Mutating a nanobody against a CBS domain-containing protein

The surface covered by this nanobody lay on a CBS domain-containing protein from Sulfolobaceae. It consisted of largely nonpolar strands, bordered by a helix and by loops bearing lysines and a tyrosine.

Target sequence: MIVSQLITKKPVIASKDISIREAAKIMKKEEVGSLVIVDKDYKAIGIVTERDLLYAIADEIPLDKPVSEIMSQNPVTIEENSDISEAVALMTSREIRHLIVVDHDGKVKGVISIRDVARAVGAIALDLAFW

Starting nanobody sequence: QVQLVETGGGLVQAGGSLRLSCAASGNISNIRAMGWFRQAPGKQRELVAAIVDYGVTKYADSVKGRFTISRDNTKGSVYLQMNSLKPEDTAVYYCAASDDIYFESSPSYWGRGTQVTVSS

The two are predicted to dock like this:
Amino acid sequence: MIVSQLITKKPVIASKDISIREAAKIMKKEEVGSLVIVDKDYKAIGIVTERDLLYAIADEIPLDKPVSEIMSQNPVTIEENSDISEAVALMTSREIRHLIVVDHDGKVKGVISIRDVARAVGAIALDLAFW
Amino acid sequence: QVQLVETGGGLVQAGGSLRLSCAASGNISNIRAMGWFRQAPGKQRELVAAIVDYGVTKYADSVKGRFTISRDNTKGSVYLQMNSLKPEDTAVYYCAASDDIYFESSPSYWGRGTQVTVSS
């Protein structure tokens, strides 16, 4: 199973200059757990997660500040044709819950979560376990 | 079934400014990108500026610092503020829209164009 098969939604992308408040509104509207921040060439320069938003609120960061102030920079990516086992290894070794899926030119194709990976692995295990 | 209507073209002296507007109507909920292309006589159509999803903007190198693309908060309207205009900016300007983030390669919808003429 390749990682592109786990992508269930078109990627949602945003500029680093949107506010933290706008990032939260976009994630709610688009029903996504993370928001990919890209440059003009659609290459990932950051990622903002629900956890990042929670910490921003807890640390009392003004929500009109740019999302670049709270985003994870140089986010971890994986090539779209990579095996799902590589995604598991990468999430585990980097201790991350979201991976940005890219094409061979580094352009964003989607995001997969540890929940997406777990669902796919669980489905495989159920197929093998149902005897 | 998206219609795009451009306004704001015309004749202007070099160094002047114009503001182009494009209103999208119809089934606009799936539009991910909007922007402007231009075509001068005898030249290929080229991207001028685009705005994609949430604030991701692109500009042709020839217009950076002079042109600014913006979008209406609530509607499918896009605007191009063109400052410090040069005779080389003379072209037909087309509004375009796409349901994909890769705007410059495959816009799905086109306006009929508006003429911009910059005299020296």
């Amino acid at each position: 199973m390749i990682v592109s098969q786990l992508i269930t939604k078109k990627p949602v992308i945003a500029s680093k200059d949107i506010s933290i408040r706008e990032a939260a509104k976009i994630m709610k509207k688009e029903e996504v757990g993370s928001l990919v921040i890209v440059d003009k060439d659609y290459k990932a320069i950051g990622i903002v997660t629900e956890r990042d938003l929670l910490y921003a609120i807890a640390d009392e960061i003004p929500l009109d500040k740019p999302v670049s102030e709270i985003m994870s920079q140089n986010p971890v990516t994986i090539e779209e044709n990579s095996d799902i086992s590589e995604a598991v290894a990468l999430m585990t070794s980097r201790e991350i819950r979201h991976l940005i899926v890219v094409d061979h030119d580094g352009k964003v194709k989607g995001v997969i979560s540890i929940r997406d990976v777990a669902r796919a692995v669980g489905a495989i295990a159920l197929d093998l376990a149902f005897w | 079934q998206v219609q795009l209507v451009e306004t704001g073209g015309g004749l202007v002296q070099a160094g002047g400014s114009l503001r182009l507007s494009c209103a999208a109507s119809g089934n606009i909920s799936n539009i991910r990108a909007m922007g402007w292309f231009r075509q001068a006589p005898g030249k290929q159509r080229e991207l001028v500026a685009a705005i994609v999803d949430y604030g991701v903007t692109k500009y042709a190198d020839s217009v950076k610092g002079r042109f600014t693309i913006s979008r209406d908060n609530t509607k499918g309207s896009v605007y191009l503020q063109m400052n410090s205009l040069k005779p080389e900016d003379t072209a037909v300007y087309y509004c375009a829209a796409s349901d994909d983030i890769y705007f410059e390669s495959s816009p799905s919808y086109w306006g009929r164009g508006t003429q911009v003429t910059v005299s020296s």

None of these nanobodies was made or assayed, so all structures and binding effects are computed predictions. Numbering runs sequentially along each chain and follows no antibody scheme. Target residues are always labelled as such, and all others belong to the nanobody.

In the starting model, Y54 and V56 of CDR2 rested on the strand around target A14, while I101 and Y102 of CDR3 met target Y42. R32 of CDR1 hydrogen-bonded to the backbone of target P11. This nanobody was the first working design, meaning the best so far, from which each mutant was derived and against which it was judged.

1. The predicted affinity of the Y54D+Y102E mutant decreased sharply. Y54 had lain against target V12, A14, I26 and E30, with a hydrogen bond to target E30 and backbone bonds to target I13 and S15. Y102 had contacted target Y42 and K107 and bonded to the backbone of target V108. The mutant could not be placed reliably, probably because small charged groups replace buried rings poorly, and it was discarded.

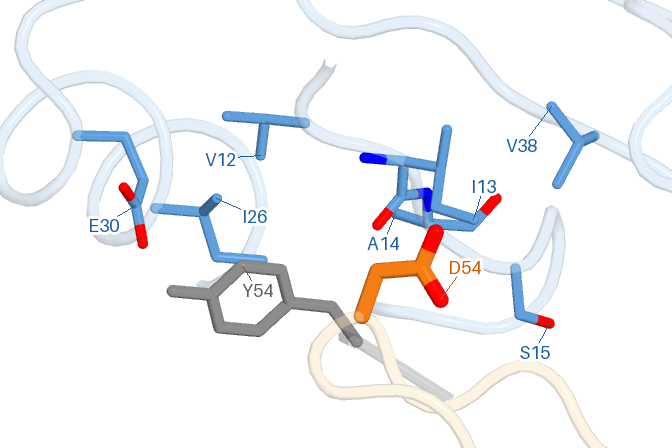
Y54D is overlaid on the earlier pose near target V12, A14, I26 and E30, with the old side chain gray, the new one orange and target residues blue. Each close-up shows one of several predicted models, with close polar atoms joined by dashes; the text follows the consensus of the predictions, so the two can differ.

2. Upon V56L+K58Y+P107Y, the complex was predicted to form more readily. L56 kept valine's contacts with target I13, A14 and V38 and also reached target S15 and Y42. Y58 gave up lysine's packing and hydrogen bond at target K40 and only grazed target Y42, while position 107 made no lasting contact in either form. V52 and D53 also lost contacts. Fuller packing by leucine plausibly outweighed these losses, although its effect was not isolated. This mutant became the working design.

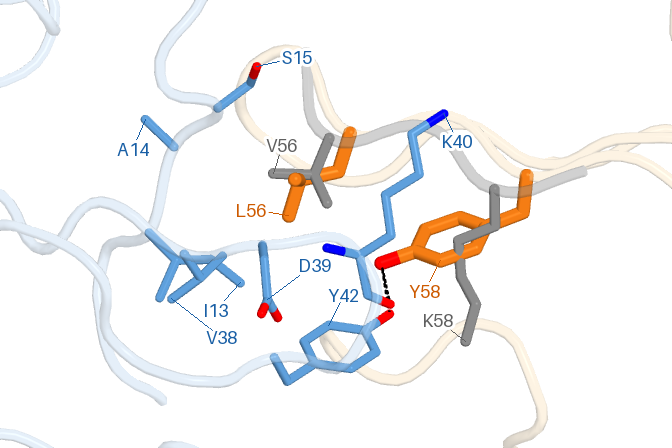
V56L and K58Y are shown with target I13, A14, S15, V38, K40 and Y42.

3. When F103Y+S108P was introduced, predicted binding went up. F103 had leaned on target Y42, and Y103 did the same while adding a backbone hydrogen bond to it. Position 108 had no persistent contact before or after, but proline restricts the backbone and may have steadied CDR3. Either mutation could have been responsible, and both were carried forward.

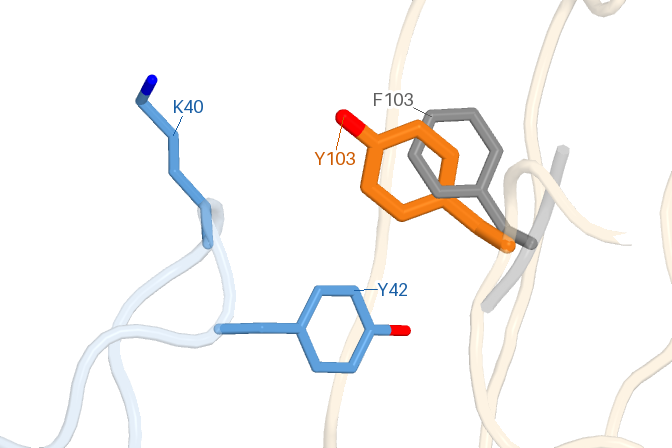
F103Y is shown beside target K40 and Y42.

4. The L56V+Y103F mutant gave a large loss of predicted affinity. The shorter V56 no longer reached target S15, whereas F103 retained both the packing and the backbone bond with target Y42, so that bond did not require the tyrosine hydroxyl. Elsewhere, Y102 lost its contact with target K107, and R32 lost a salt bridge to target E30 while escaping the like charge of target K29. The two reversions may have shifted the whole interface, and neither was kept.

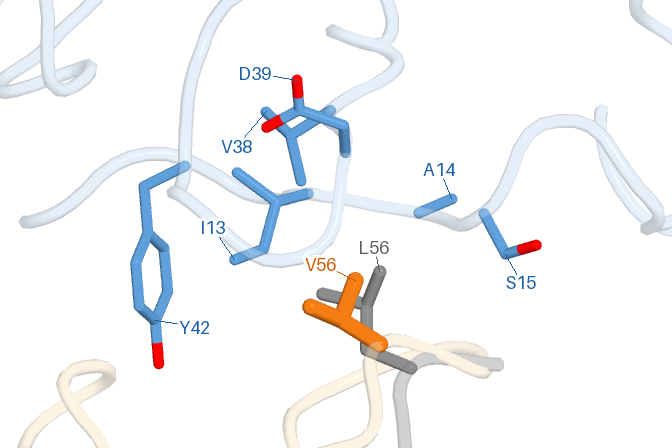
L56V is shown against target I13, A14, S15 and V38.

5. Carrying V52F+Y103V, the nanobody formed a modelled interaction far weaker than that of the working design. V52 had only brushed target Y42, against which Y103 packed. No dependable pose emerged, so the explanation remained an inference: valine probably covered the target ring poorly, and phenylalanine may have disturbed the shape of CDR2. The mutant was set aside.

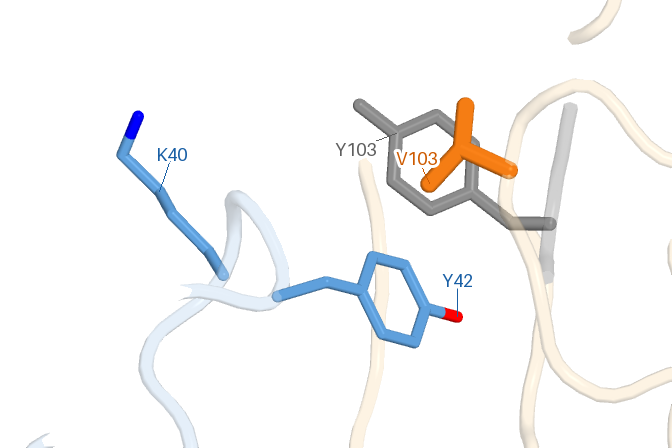
Y103V is superimposed on the earlier pose beside target K40 and Y42.

6. With V52L+Y103M, predicted binding came out much weaker than for the working design. Both replacements were hydrophobic, yet the nanobody found no well-defined position on the target. Nonpolar character alone thus seemed insufficient around target Y42, where the flat ring of Y103, the compact branch of V52, or both may have mattered. The working design was retained.

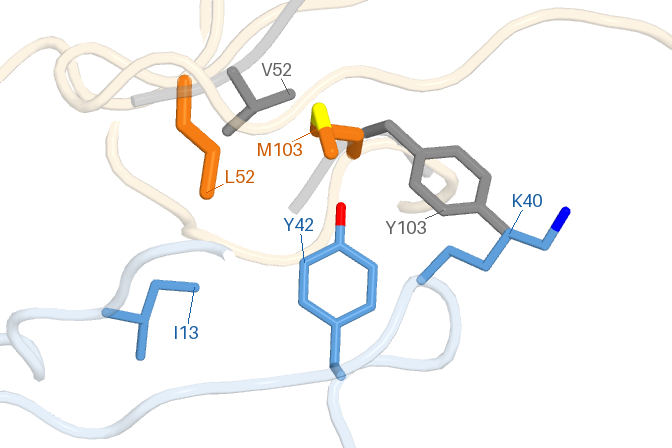
V52L and Y103M are shown with target I13, K40 and Y42.

7. The computed affinity of the V52Y+I101Y mutant fell steeply. I101 had fitted against target P11 and I13 while its backbone bonded to target Y42. Two added rings might have crowded this region, but the mutant's placement was too uncertain to show new contacts. It was rejected.

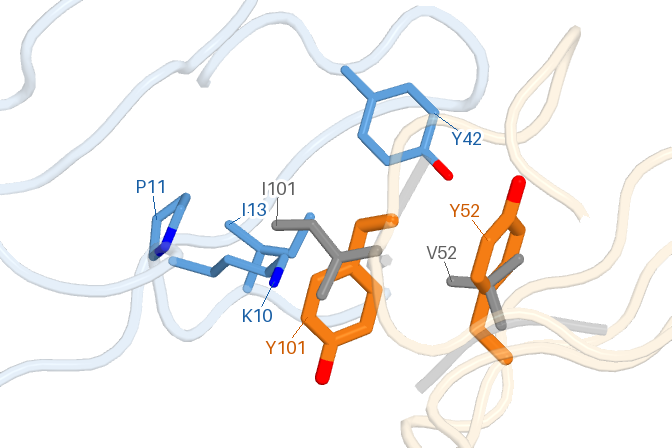
V52Y and I101Y are laid onto the earlier pose near target P11, I13 and Y42.

8. Upon G55H+D100E, the complex was expected to form less readily. G55 had skimmed target S15 and I18, and H55 packed more fully against the latter. Position 100 remained in marginal contact with target K10, while R32 moved away from target K29 and lost its salt bridge to target E30. The added packing apparently did not repay the costs, which may have included losing glycine's backbone freedom beside Y54. Neither mutation was adopted.

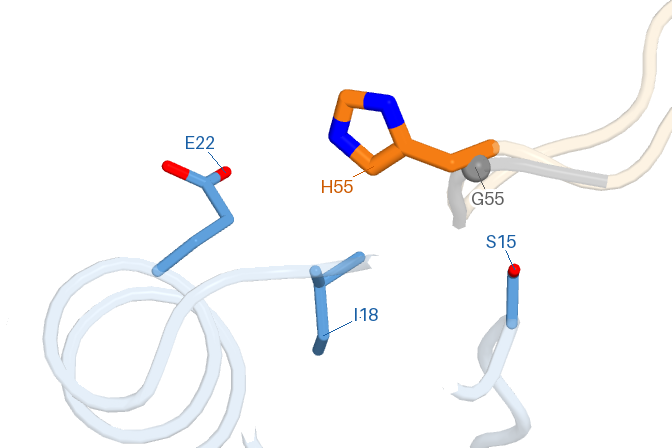
G55H is shown near target S15, I18 and E22.

9. When D100E+Y102W was introduced, predicted binding went down. E100, like aspartate, scarcely reached target K10. W102 stayed against target Y42 and gained target P11, but lost the packing with target K107 and the hydrogen bond to the backbone of target V108. Tryptophan lacks tyrosine's hydroxyl, which suggested that a ring met only part of this site's needs. The mutant was dropped.

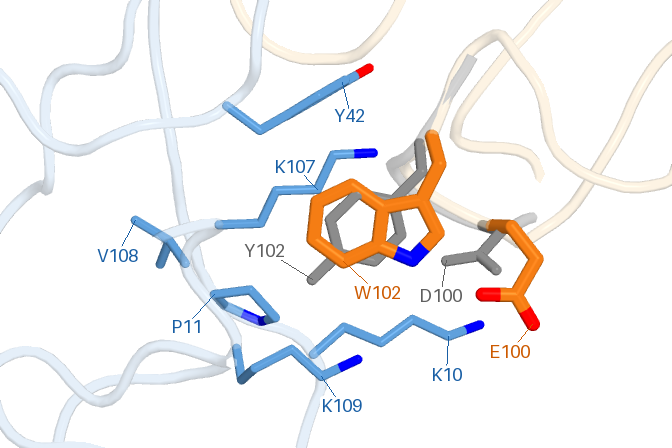
D100E and Y102W are shown with target K10, P11, Y42, K107 and V108.

10. The D100I+I101V mutant showed a heavy loss of predicted affinity. It removed a negative charge near target K10 and shortened the side chain that had covered target P11 and I13. Either change could have loosened CDR3, but no credible complex was available to distinguish them. The working design stood.

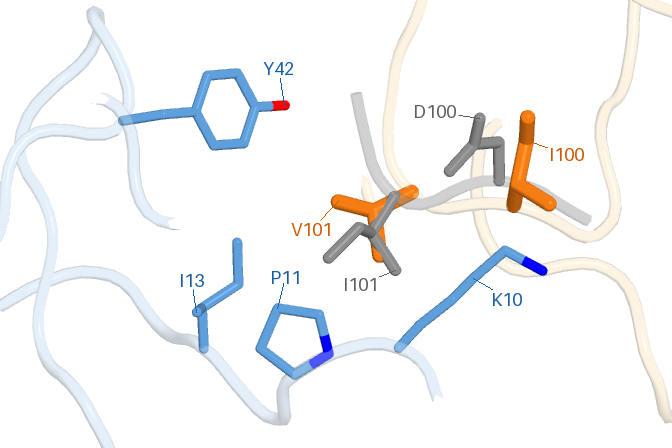
D100I and I101V are overlaid on the earlier pose near target K10, P11, I13 and Y42.

11. Carrying V52L+Y54D+I101W, the nanobody was predicted to bind far more weakly than the working design. Aspartate again replaced the ring between the target's strand and helix, while larger side chains replaced V52 and I101 near target Y42. No reliable pose was found. All three positions had been altered in earlier unfavorable mutants, so none could be singled out, and the mutant was discarded.

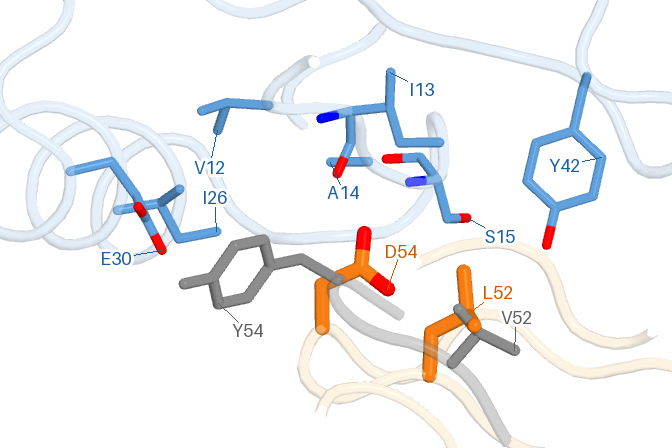
Y54D and V52L are superimposed on the earlier pose near target V12, A14, I26, E30 and Y42.

12. With D99Q+I101M, computed binding came out far weaker than for the working design. Q99 gained a backbone hydrogen bond to target K10, which D99 had hardly touched, and M101 preserved isoleucine's contacts with target P11, I13 and Y42. The contacts therefore did not explain the result. Loss of a negative charge near lysine and the greater flexibility of methionine were possible causes. Neither mutation was kept.

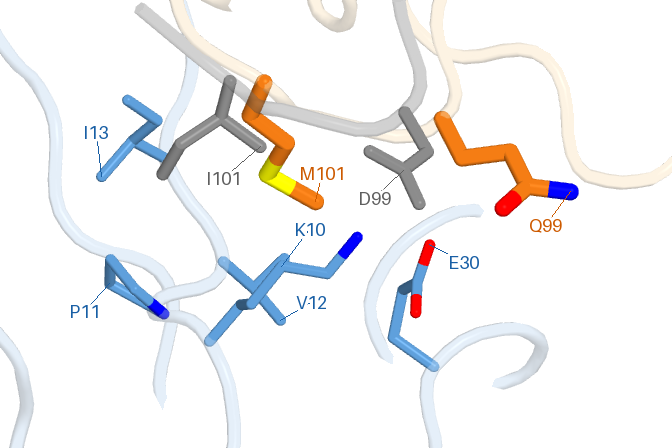
D99Q and I101M are shown with target K10, P11 and I13.

13. The predicted affinity of the V52G+D100Y mutant decreased greatly. V52 and D100 had made only glancing contacts, with target Y42 and K10 respectively, yet the mutant could not be positioned with confidence. One or both residues may have supported the loop conformations, a role that target contacts would not reveal. The working design was unchanged.

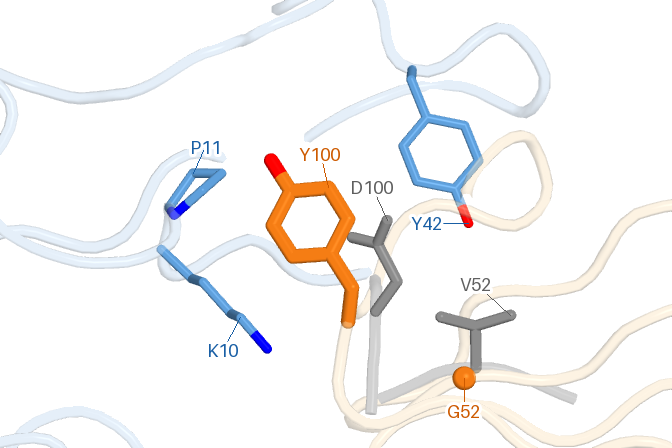
V52G and D100Y are shown near target K10, P11 and Y42.

14. Upon Y54N+L56D, the complex was predicted to form much less readily. Y54 and L56 had together covered a nonpolar patch that included target I13, A14, I26 and V38. Asparagine and aspartate offer little nonpolar surface and are costly to remove from water, which probably explained the absence of a convincing pose. The mutant was rejected.

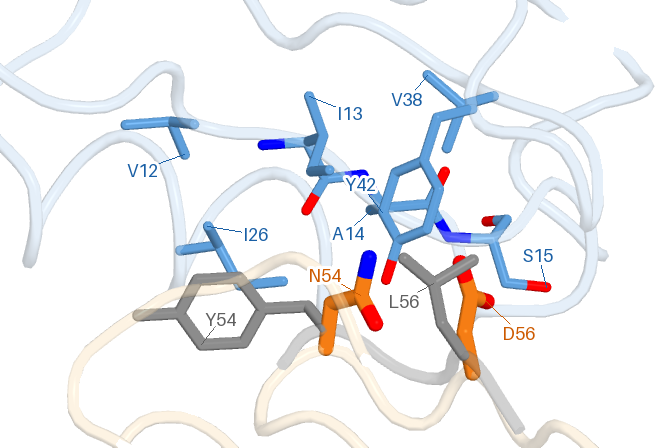
Y54N and L56D are laid onto the earlier pose near target I13, A14, I26 and V38.

15. When T57L+E104D was introduced, predicted binding rose. Position 57 made no consistent target contact in either form, and D104 kept the salt bridge that E104 had made with target K107, so these contacts left the gain unexplained. The shorter acid may have formed its bridge with less loss of freedom, or leucine may have acted within CDR2. This mutant became the working design.

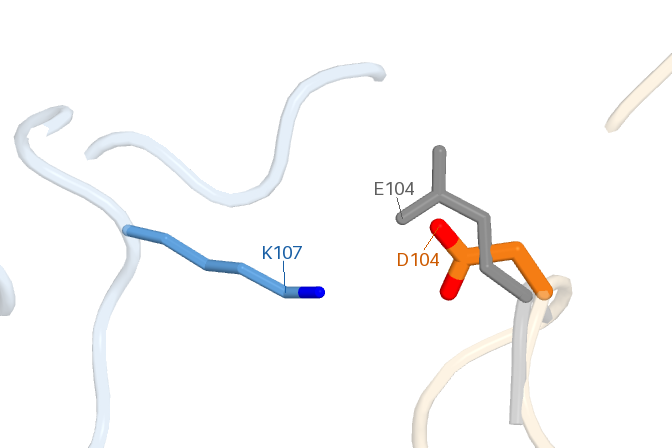
E104D is shown opposite target K107.

16. The L56V+D100E mutant gave a large predicted loss of affinity. Valine again fell short of target S15, while E100 remained at the fringe of target K10. Y54 lost its backbone bond to target I13, and the salt bridges from R32 to target E30 and from D104 to target K107 disappeared. New contacts of R32 with target P11 and of D53 with target I13 apparently did not compensate. Together with mutant 4, this suggested that leucine helped to seat the interface, and the working design was kept.

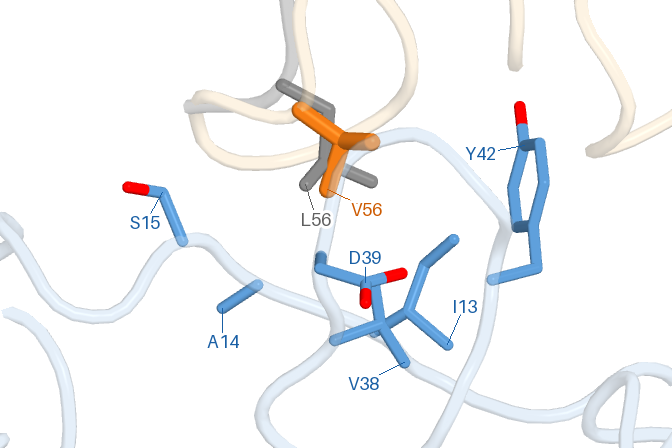
L56V is shown with target I13, A14, S15, V38 and Y42.

17. Carrying I101M+Y102D, the nanobody formed a predicted interaction much weaker than that of the working design. M101 again reproduced isoleucine's contacts. D102 exchanged tyrosine's packing and hydrogen bond for a salt bridge to target K107, but D104 lost its own bridge to that lysine, and L56 lost contact with target Y42. The new ion pair seemed merely to displace an existing one, and the mutant was not adopted.

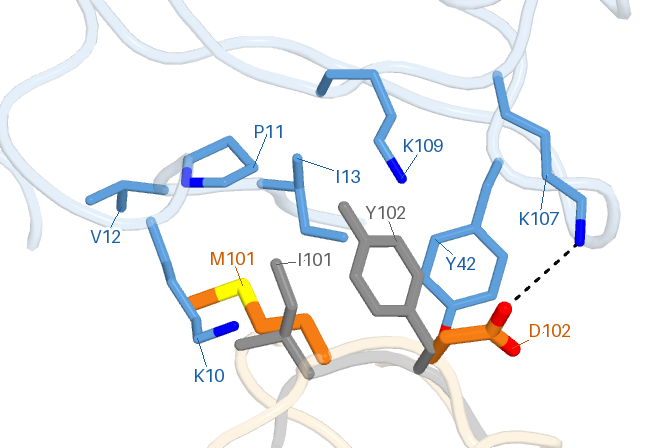
I101M and Y102D are shown with target P11, I13, Y42 and K107.

The best design overall was mutant 15, which carried V56L+T57L+K58Y+F103Y+E104D+P107Y+S108P. It was predicted to bind far better than the starting nanobody, and its interface was modelled with confidence, although framework K75 lay near the like charge of target K29.

Final nanobody sequence: QVQLVETGGGLVQAGGSLRLSCAASGNISNIRAMGWFRQAPGKQRELVAAIVDYGLLYYADSVKGRFTISRDNTKGSVYLQMNSLKPEDTAVYYCAASDDIYYDSSYPYWGRGTQVTVSS

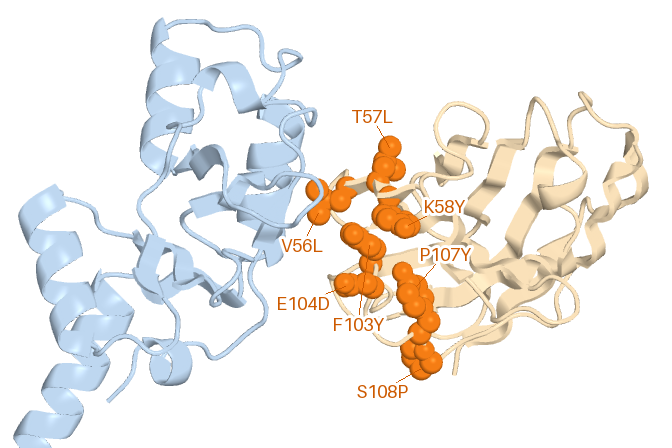
The whole final complex is shown with the target pale blue, the nanobody pale orange and the side chains that differ from the start as orange spheres.

The predictions favored a binder that combined backbone hydrogen bonds with closely fitted nonpolar side chains. In CDR2, this meant tyrosine at 54, spanning the target's strand and helix and bonding to target E30, and leucine at 56, reaching across target I13, A14, S15 and V38. In CDR3, it meant isoleucine at 101 against target P11 and I13, and tyrosines at 102 and 103 around target Y42. At the margins, R32 paired with target E30 and an acid at 104 paired with target K107.

The predictions disfavored small polar or acidic residues at 54, 56 and 102, valine at 56, tryptophan at 102 and nonaromatic residues at 103. Every mutant that replaced V52, D100 or I101 also fared worse, even when the change was conservative. Because mutations always came in groups, these preferences were inferences, but they favored preserving the fitted core and its lightly contacting neighbors over adding bulk or charge for the sake of a new contact.